# Shaping a minibinder against an H-type lectin domain

The target is an H-type lectin domain-containing protein from Rhodobacterales, and the sequence used here may be just one domain of it.

Target sequence: MLLDRDQTAELPSPVGPSVRPNHNTIREPAPPNGTGRPSGQTVLQLPAGMILASGEQELFNHVNPNDFMWTGHGARSVSRMIVFQRPFRDKPDVTYGLSSFDCSKAQNLRYRVDVGRTGQQGFRITLHIWGDTKIARCTIRWQAIGVG

The binder is a 94-residue minibinder that meets the target with two helices.

Starting binder sequence: NKIEKILEKMKETIKAFIPIFKELAEFYAEKISEVEKEKKKAKKKGKKKKEIDDINQQLNSLVQQYIDDAESILMTLLSRLWSLEEELKEAEKQ

In silico complex, binder last:
């Protein structure tokens, strides 16, 4: 039996450190006053013409009574299309990790993440849940590597 | 010359986003159609009001997901165009 780590996962459990970065980073593009980096993505040049791109994406923040990932049931999903700040010359490899994940302690955790439609311009990521699973928040951090 | 190349890159950038917006619209149109069909089946089976309300919540959320994705994609397009605009300003100083 896994230890019960979900005592703070109850709706509406406050989580101190997530208040700042997710709120500011995801919603507000930077102004274009000469730097031109409003997307919140990082692009790193690598040897041999390769590029490593990365970013963070809130998939959803469903903490209210109308928010179906938190209050619904059955098969449910949320998708986001992520478009690269700099397109790749060829289809890159995309990886991801969960950087924020807030679920109810009262239900079994059932989820699947799919990365699809990866191309030069971006990819789609989808979180699927089913049954009585309830997830209030999900943020992913992604990386893409390929020819730039 | 440099100015003409930058303007061509701007045009190519805008053109590259047209199919991206089209794919987004088609994806959510298909998802909404699927959920509307489930709503019709649920009504024919006499499902309870709560179950119909859950389906309506899913429909509303699909519309919001579309809007959120469209906004994010538009911001990325603007970011690429802003970067090209800065290149253009620098080229015009010559």
């Amino acid at each position: 039996m896994l230890l019960d780590r979900d005592q703070t996962a109850e709706l509406p459990s406050p989580v101190g450190p997530s208040v700042r970065p997710n709120h500011n980073t995801i919603r507000e593009p930077a102004p274009p006053n000469g730097t031109g980096r409003p997307s919140g993505q990082t692009v790193l040049q690598l040897p041999a013409g390769m590029i490593l791109a990365s970013g963070e994406q809130e998939l959803f923040n469903h903490v209210n009574p109308n928010d179906f990932m938190w209050t619904g049931h059955g098969a449910r999903s949320v998708s986001r299309m992520i478009v690269f700040q700099r397109p790749f010359r060829d289809k890159p490899d995309v990886t991801y990790g969960l950087s924020s994940f807030d679920c109810s302690k009262a239900q079994n955790l059932r989820y699947r993440v799919d990365v699809g439609r990866t191309g030069q311009q971006g990819f789609r990521i989808t979180l699927h849940i089913w049954g009585d699973t309830k997830i209030a928040r999900c943020t992913i951090r992604w990386q893409a590597i390929g020819v730039g | 010359n440099k100015i003409e190349k930058i303007l061509e890159k701007m045009k190519e950038t805008i053109k590259a986003f047209i199919p991206i917006f089209k794919e987004l619209a088609e994806f959510y149109a298909e998802k909404i159609s699927e959920v509307e069909k489930e709503k019709k089946k649920a009504k024919k089976k006499g499902k309870k009001k709560k179950e119909i309300d859950d389906i309506n919540q899913q429909l509303n959320s699909l519309v919001q997901q579309y809007i959120d994705d469209a906004e994010s994609i538009l911001m990325t397009l603007l970011s690429r165009l802003w970067s090209l605009e800065e290149e253009l300003k620098e080229a015009e100083k010559q």

The site centers on a target strand running from Ser77 to Val83, which offers backbone hydrogen-bonding groups and the nonpolar side chains of Val78, Met81 and Val83. Around it lie the target's Arg117 and Arg124, a short helix bearing Phe68, and several loops. Every structure and binding effect described here is computed, not measured.

Each variant is made from the baseline, the best design so far, and compared with it. All edits are in the binder.

## The central strand and its neighbors

Predicted binding strength for the variant with Tyr28Arg and Lys50Asp is higher than for the starting design. On the first helix, Arg28 keeps the hydrogen bond that tyrosine made to the backbone of target Ser79. On the second, Lys50 only grazed target His73, and Asp50 has no lasting contact. Elsewhere, binder Glu23 gains a salt bridge to target Arg124, and binder Asp69 packs against target Met81. Neither edit can be credited alone, and both are carried forward in the new baseline.

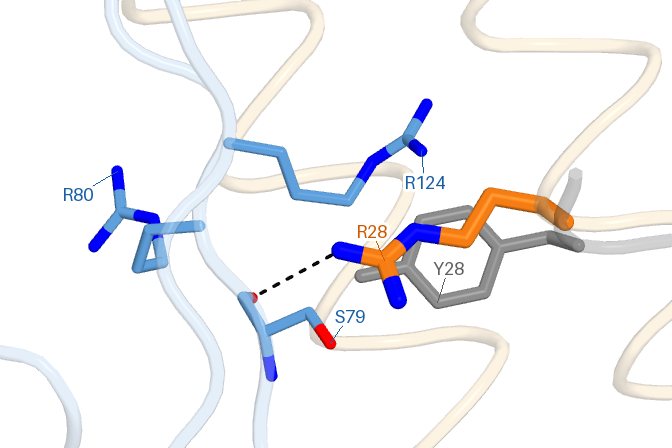
Tyr28Arg is shown near target Ser79, Arg80 and Arg124, with the old side chain gray, the new one orange and the target's residues blue. The close-ups each come from a single predicted structure, whose polar contacts are dashed; a bond that most other predictions lack is treated as absent in the text.

The edit Ile73Tyr is made on the second helix, and the predicted outcome is a large decline in binding. Ile73 rests on target Met81 and Val83, whereas the variant cannot be placed reliably on the target. A long ring with a polar tip probably does not fit where the compact, nonpolar isoleucine does.

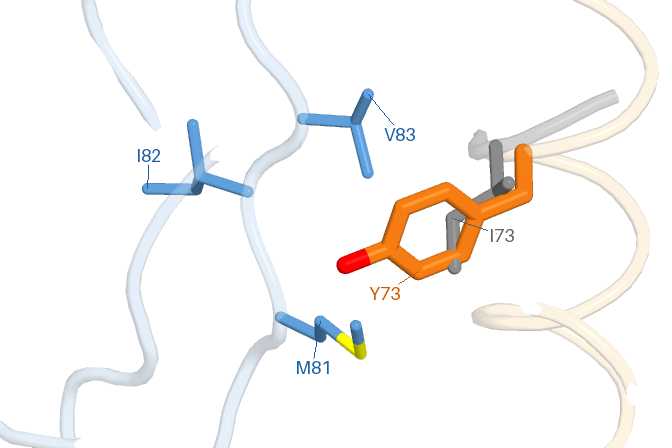
Ile73Tyr is laid onto the earlier design's pose beside target Met81, Ile82 and Val83.

Relative to the baseline, Gln64Tyr with Gln65Phe sharply lowers predicted affinity. Gln64 has no regular partner, but Gln65 lies against target Val78 and hydrogen-bonds to the backbone of target Ser79. The variant has no dependable pose. Phenylalanine's side chain cannot make that bond, which is a plausible cause, although the tyrosine may also contribute.

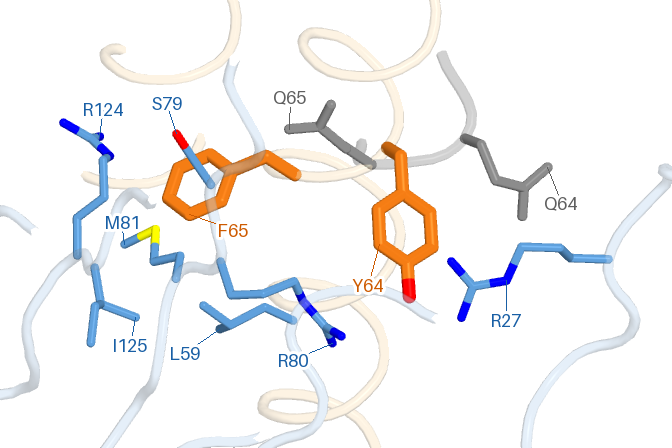
Gln64Tyr and Gln65Phe are laid onto the earlier design's pose near target Ser79, Arg80 and Met81.

With Glu23Ile, the binder is expected to hold the target less firmly. Glu23, on the first helix, forms salt bridges with target Arg117 and Arg124, while isoleucine merely brushes target Met81. So little nonpolar contact seems a poor exchange for a negative charge beside two arginines.

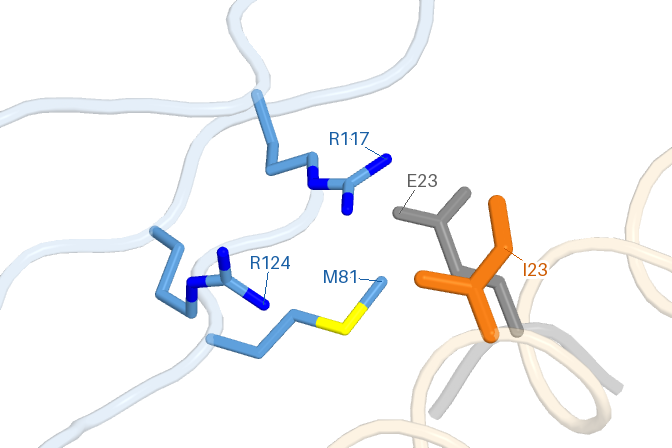
Glu23Ile is shown with target Met81, Arg117 and Arg124.

Pairing Ile20His with Gln64Tyr greatly weakens predicted affinity. Ile20, on the first helix, packs against target Val83 and Gln121, and Gln64 makes no consistent contact. No trustworthy pose emerges for the variant. A polar histidine may suit the surface of Val83 poorly, but Gln64Tyr has now appeared in two large losses and could be responsible too.

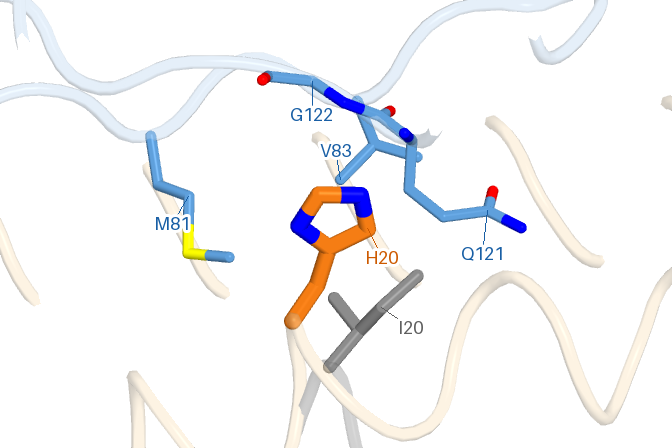
Ile20His is laid onto the earlier design's pose near target Met81, Val83 and Gln121.

The Arg28Gln variant is predicted to keep roughly the affinity of the baseline. Glutamine gives up the hydrogen bond to the backbone of target Ser79 and finds no stable replacement. Meanwhile, target Arg124 trades its salt bridge with binder Glu23 for one with Asp69, and binder Glu30 pairs with target Arg117. The bond from position 28 therefore appears dispensable, perhaps because nearby charges can regroup. The baseline retains Arg28.

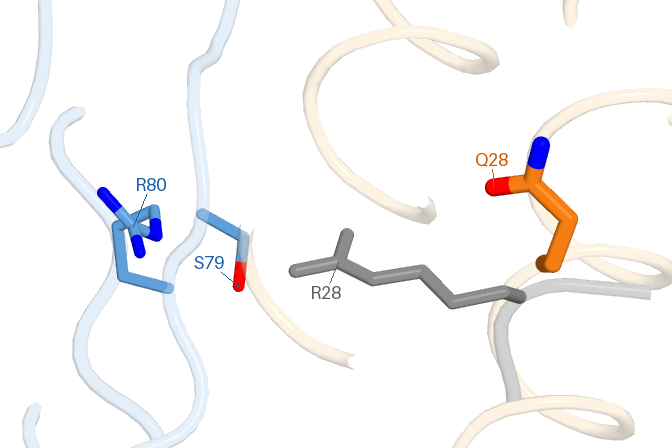
Arg28Gln is shown beside target Ser79 and Arg80.

Computed binding strength for the variant with Gln64Leu and Gln65Lys is far lower than for the baseline. Its placement is uncertain, so the contacts of Gln65 with target Val78 and Ser79 have no clear successors. Lysine can donate a hydrogen bond but, unlike glutamine, cannot accept one, and it brings positive charge to an arginine-rich site. Either could matter, as could the leucine at the previously unengaged position 64.

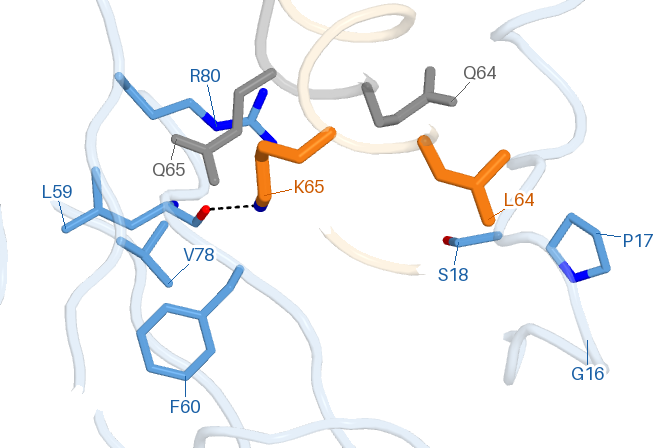
Gln64Leu and Gln65Lys are shown with target Leu59, Phe60, Val78 and Arg80.

## The flanks of the strand

Ile20Val and Ser79Asn are introduced together, and the modelled outcome is a decline in binding. The shorter Val20 still meets target Gln121 but packs on Met81 instead of Val83. On the second helix, binder Ser79 donated or accepted a hydrogen bond with target Gln85, whereas asparagine only skims target Pro38. Binder Arg80 also stops packing against Gln85. Both edits preserve the general chemistry of their positions, which suggests that exact reach matters at one or both.

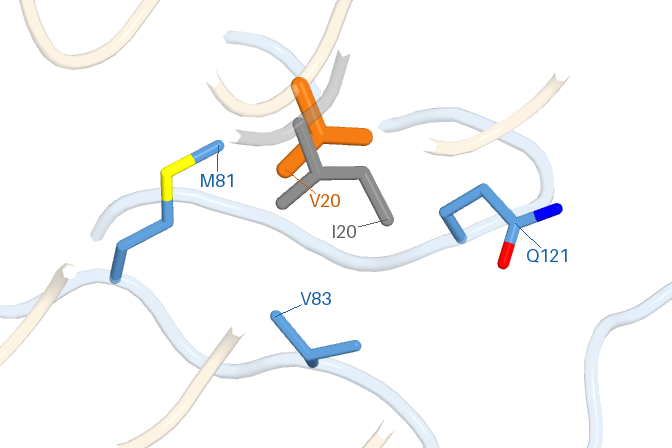
Ile20Val is shown with target Met81, Val83 and Gln121.

Against the baseline, Gln58Met leaves predicted affinity about where it was. Both side chains, on the second helix, lie against target Phe68. They are similar in length, and the ring seems to accept either the amide or the less polar thioether. Gln58 stays.

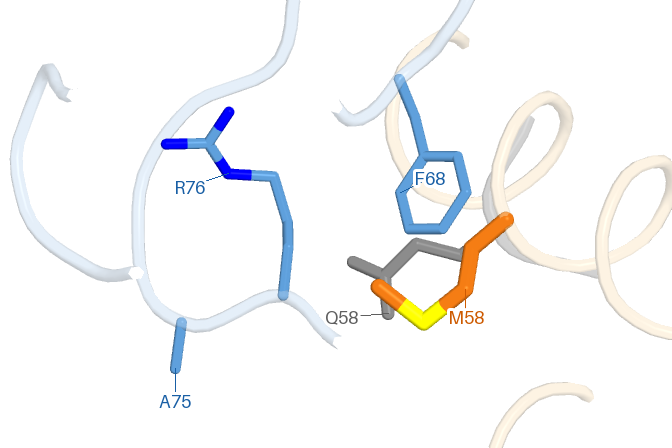
Gln58Met is shown near target Phe68, Ala75 and Arg76.

With Phe27Asn, the binder is predicted to grip the target less firmly. Phe27, on the first helix, packs against target Ser79 and Arg124, and asparagine reaches only Arg124. Binder Glu23 gains packing on target Arg117, while Arg28 loses its backbone hydrogen bond. Since that bond proved dispensable in the earlier prediction, the loss of the broad aromatic face is the likelier cause.

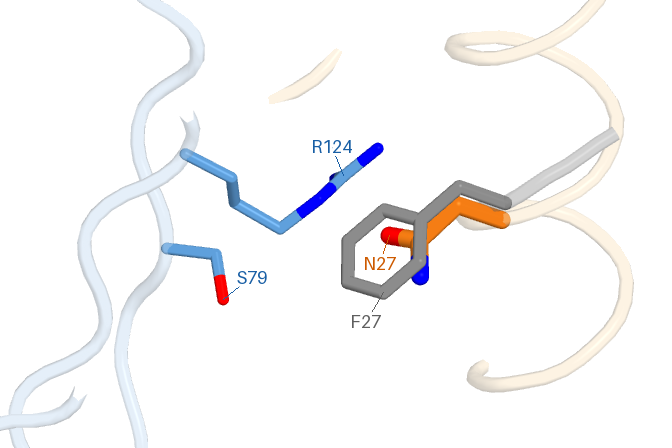
Phe27Asn is shown with target Ser79 and Arg124.

The combination of Ser61Phe and Arg80Val strongly weakens predicted affinity. Binder Ser61 sits against target Phe68. Farther along the second helix, binder Arg80 hydrogen-bonds to target Gln121 and the backbone of Phe84 and Gln85, and packs against Gln85 and Pro87. The variant's pose is unresolved. Valine has neither the length nor the donors for that network, and phenylalanine may crowd Phe68, but the two effects cannot be separated.

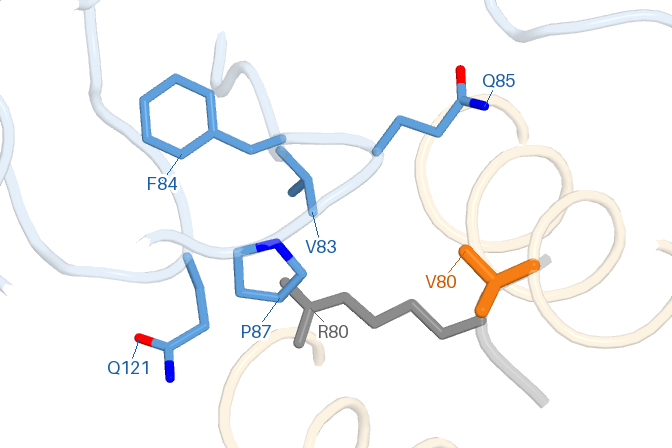
Arg80Val is shown near target Phe84, Gln85, Pro87 and Gln121.

The variant with Gln65Arg and Asp68Arg is expected to lose much of its affinity. In the baseline, Gln65 engages target Val78 and Ser79, and Asp68 lightly touches target Arg80. The variant settles into no reliable pose. Two new arginines, one replacing an acid, plausibly repel this positively charged surface. Every replacement of Gln65 has fared badly, though always alongside a second edit.

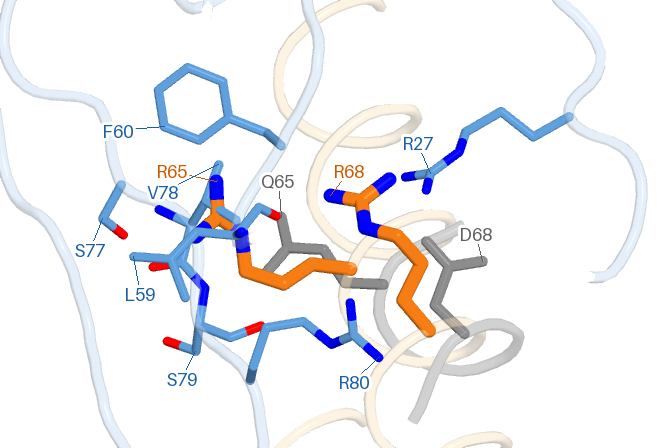
Gln65Arg and Asp68Arg are laid onto the earlier design's pose near target Ser77, Val78, Ser79 and Arg80.

## The loops and rim of the site

Predicted binding strength for the Asp54Asn variant is higher than for the baseline. Asp54, on the second helix, makes only glancing contact with target Gly72 and His73. Asparagine packs against His73 and hydrogen-bonds to its backbone. Binder Gln57 also gains packing on target Phe68 and a hydrogen bond to Thr71, and binder Ile20 reaches target Met81. A neutral amide can donate hydrogen bonds and sheds water more easily than a carboxylate, which may let the helix settle against this loop. The edit is carried forward in the new baseline.

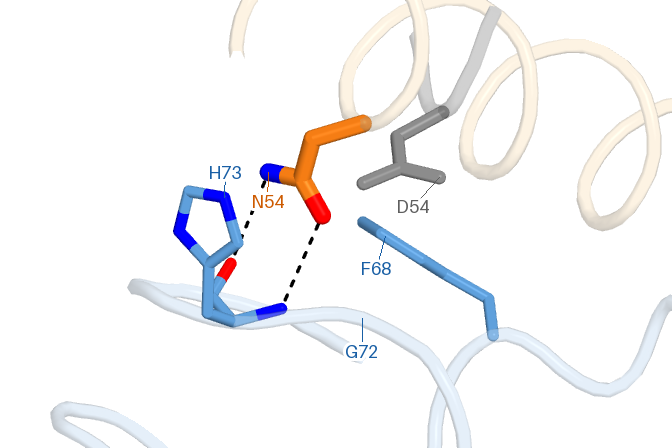
Asp54Asn is shown with target Phe68, Gly72 and His73.

Lys31Arg and Thr76Gln are made together, and the computed outcome is a steep decline in binding. Position 31, on the first helix, goes from no steady partner to a faint touch on target Ser77. Position 76, on the second, still packs against target Val83, but the pose shifts. Binder Glu23 gains packing on target Arg117, and Gln58 a hydrogen bond to the backbone of target Ala75. Against that, binder Asp69 loses its packing on target Met81, binder Ser79 its bond to Gln85, and binder Arg80 its packing on Pro87. The longer glutamine may push the helix out of place, though Arg31 cannot be excluded.

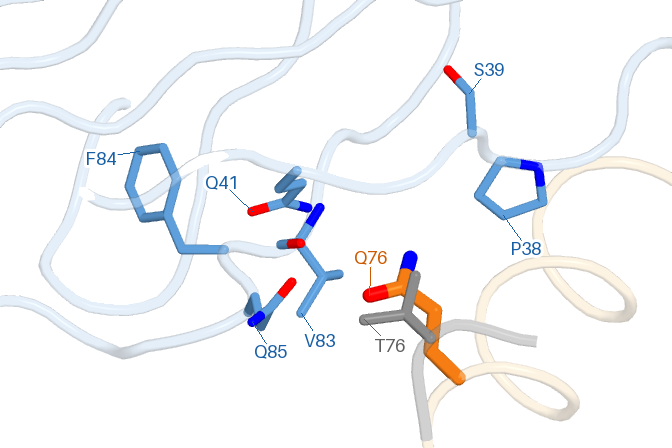
Thr76Gln is shown near target Pro38, Val83, Phe84 and Gln85.

Compared with the baseline, Gln57Met keeps predicted affinity about level. Methionine gives up the hydrogen bond to target Thr71 but packs against Asn66, Phe68 and Thr71. Binder Asp50 gains a hydrogen bond to target His73, while Ile20 loses contact with target Met81. The gains and losses appear to cancel, and Gln57 stays.

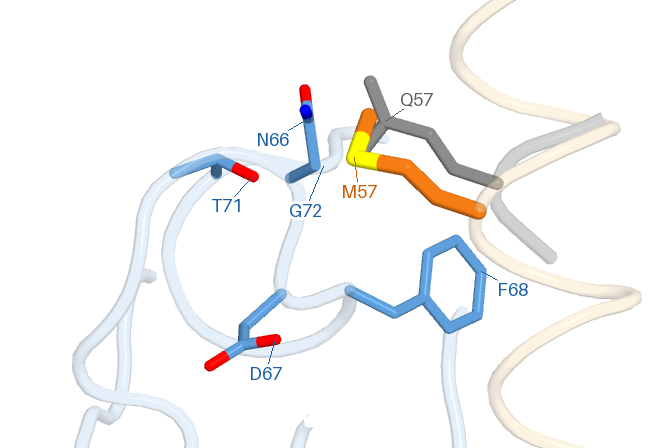
Gln57Met is shown with target Asn66, Phe68 and Thr71.

With Trp82Ala, the binder is modelled as holding the target less firmly. In this baseline, Trp82 on the second helix only grazes target Arg37, and alanine has no persistent contact. Far along the same helix, Gln57 loses its hydrogen bond to target Thr71. The local contacts do not readily explain the decline.

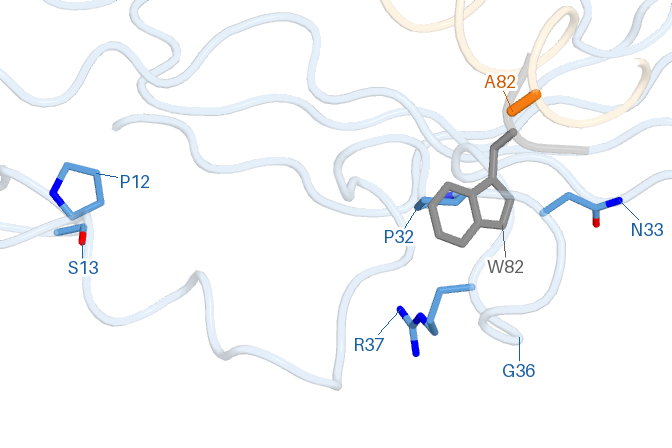
Trp82Ala is shown near target Asn33, Gly36 and Arg37.

The edit Phe27Leu greatly weakens predicted affinity. Phenylalanine here packs against target Arg124, while leucine touches Ser79, Met81 and Arg124 in a shifted pose. New contacts link binder Glu23 to target Met81, Lys31 to Ser77, and Gln57 to Asn66. However, binder Asn54 loses both its packing and its hydrogen bond at target His73, and Ile20 leaves target Met81. Since asparagine also fares worse at position 27, the flat ring seems to supply a fit that nonpolar character alone does not.

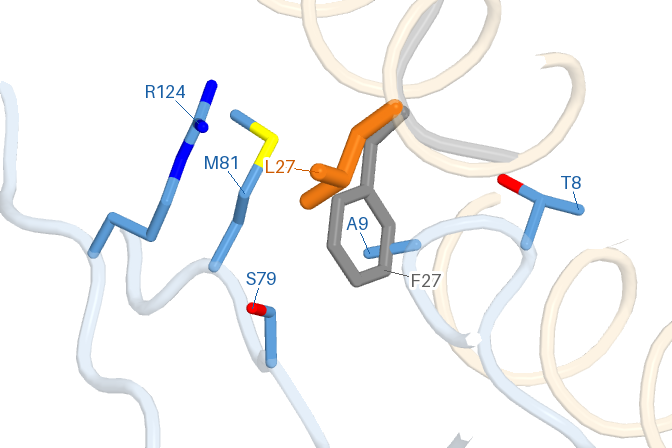
Phe27Leu is shown with target Ser79, Met81 and Arg124, with the old binder laid onto the new pose.

## The interface as a whole

The best design carries Tyr28Arg, Lys50Asp and Asp54Asn. It is predicted to bind far better than the starting design, and its interface is modelled with confidence.

Final binder sequence: NKIEKILEKMKETIKAFIPIFKELAEFRAEKISEVEKEKKKAKKKGKKKDEIDNINQQLNSLVQQYIDDAESILMTLLSRLWSLEEELKEAEKQ

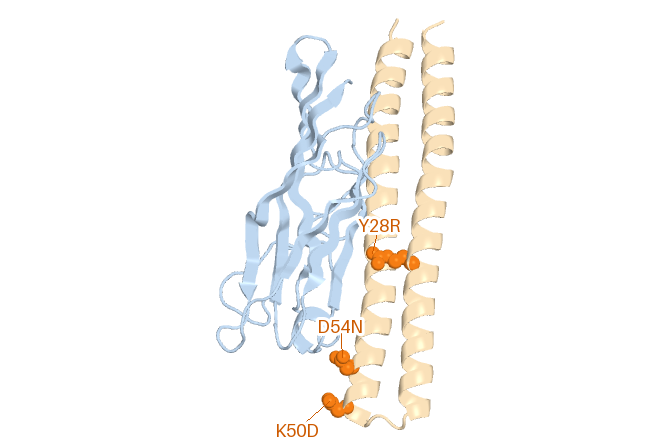
The whole final complex is shown with the target pale blue, the binder pale orange and the side chains that differ from the start as orange spheres.

The predictions favor closely fitted nonpolar side chains over target Met81 and Val83, supplied by binder Ile20 and Ile73 with Phe17 and Thr76 alongside. Position 27 does best with an aromatic ring against target Arg124. The target's arginines call for acids, with binder Glu23 pairing with Arg117, and Asp69 with Arg80 and Arg124.

Hydrogen bonds to the target's backbone hold the length of the second helix. The favored side chains are a neutral amide at binder position 54 for the His73 loop, glutamine at 65 for the central strand, and arginine at 80 for Phe84 and Gln85, next to a small serine at 79. Support for positions 20, 65, 76, 79 and 80 comes from paired edits and is less certain. Positions 57 and 58 accept glutamine or methionine beside target Phe68, and position 28 accepts arginine or glutamine.

The predictions argue against a bulky ring at 73, a smaller side chain at 27, removing the acid at 23 and trimming Trp82 to alanine. More tentatively, they discourage added bulk or positive charge around positions 64 to 68. Extra contacts at one position are also a poor bargain when the binder shifts and gives up its hold elsewhere.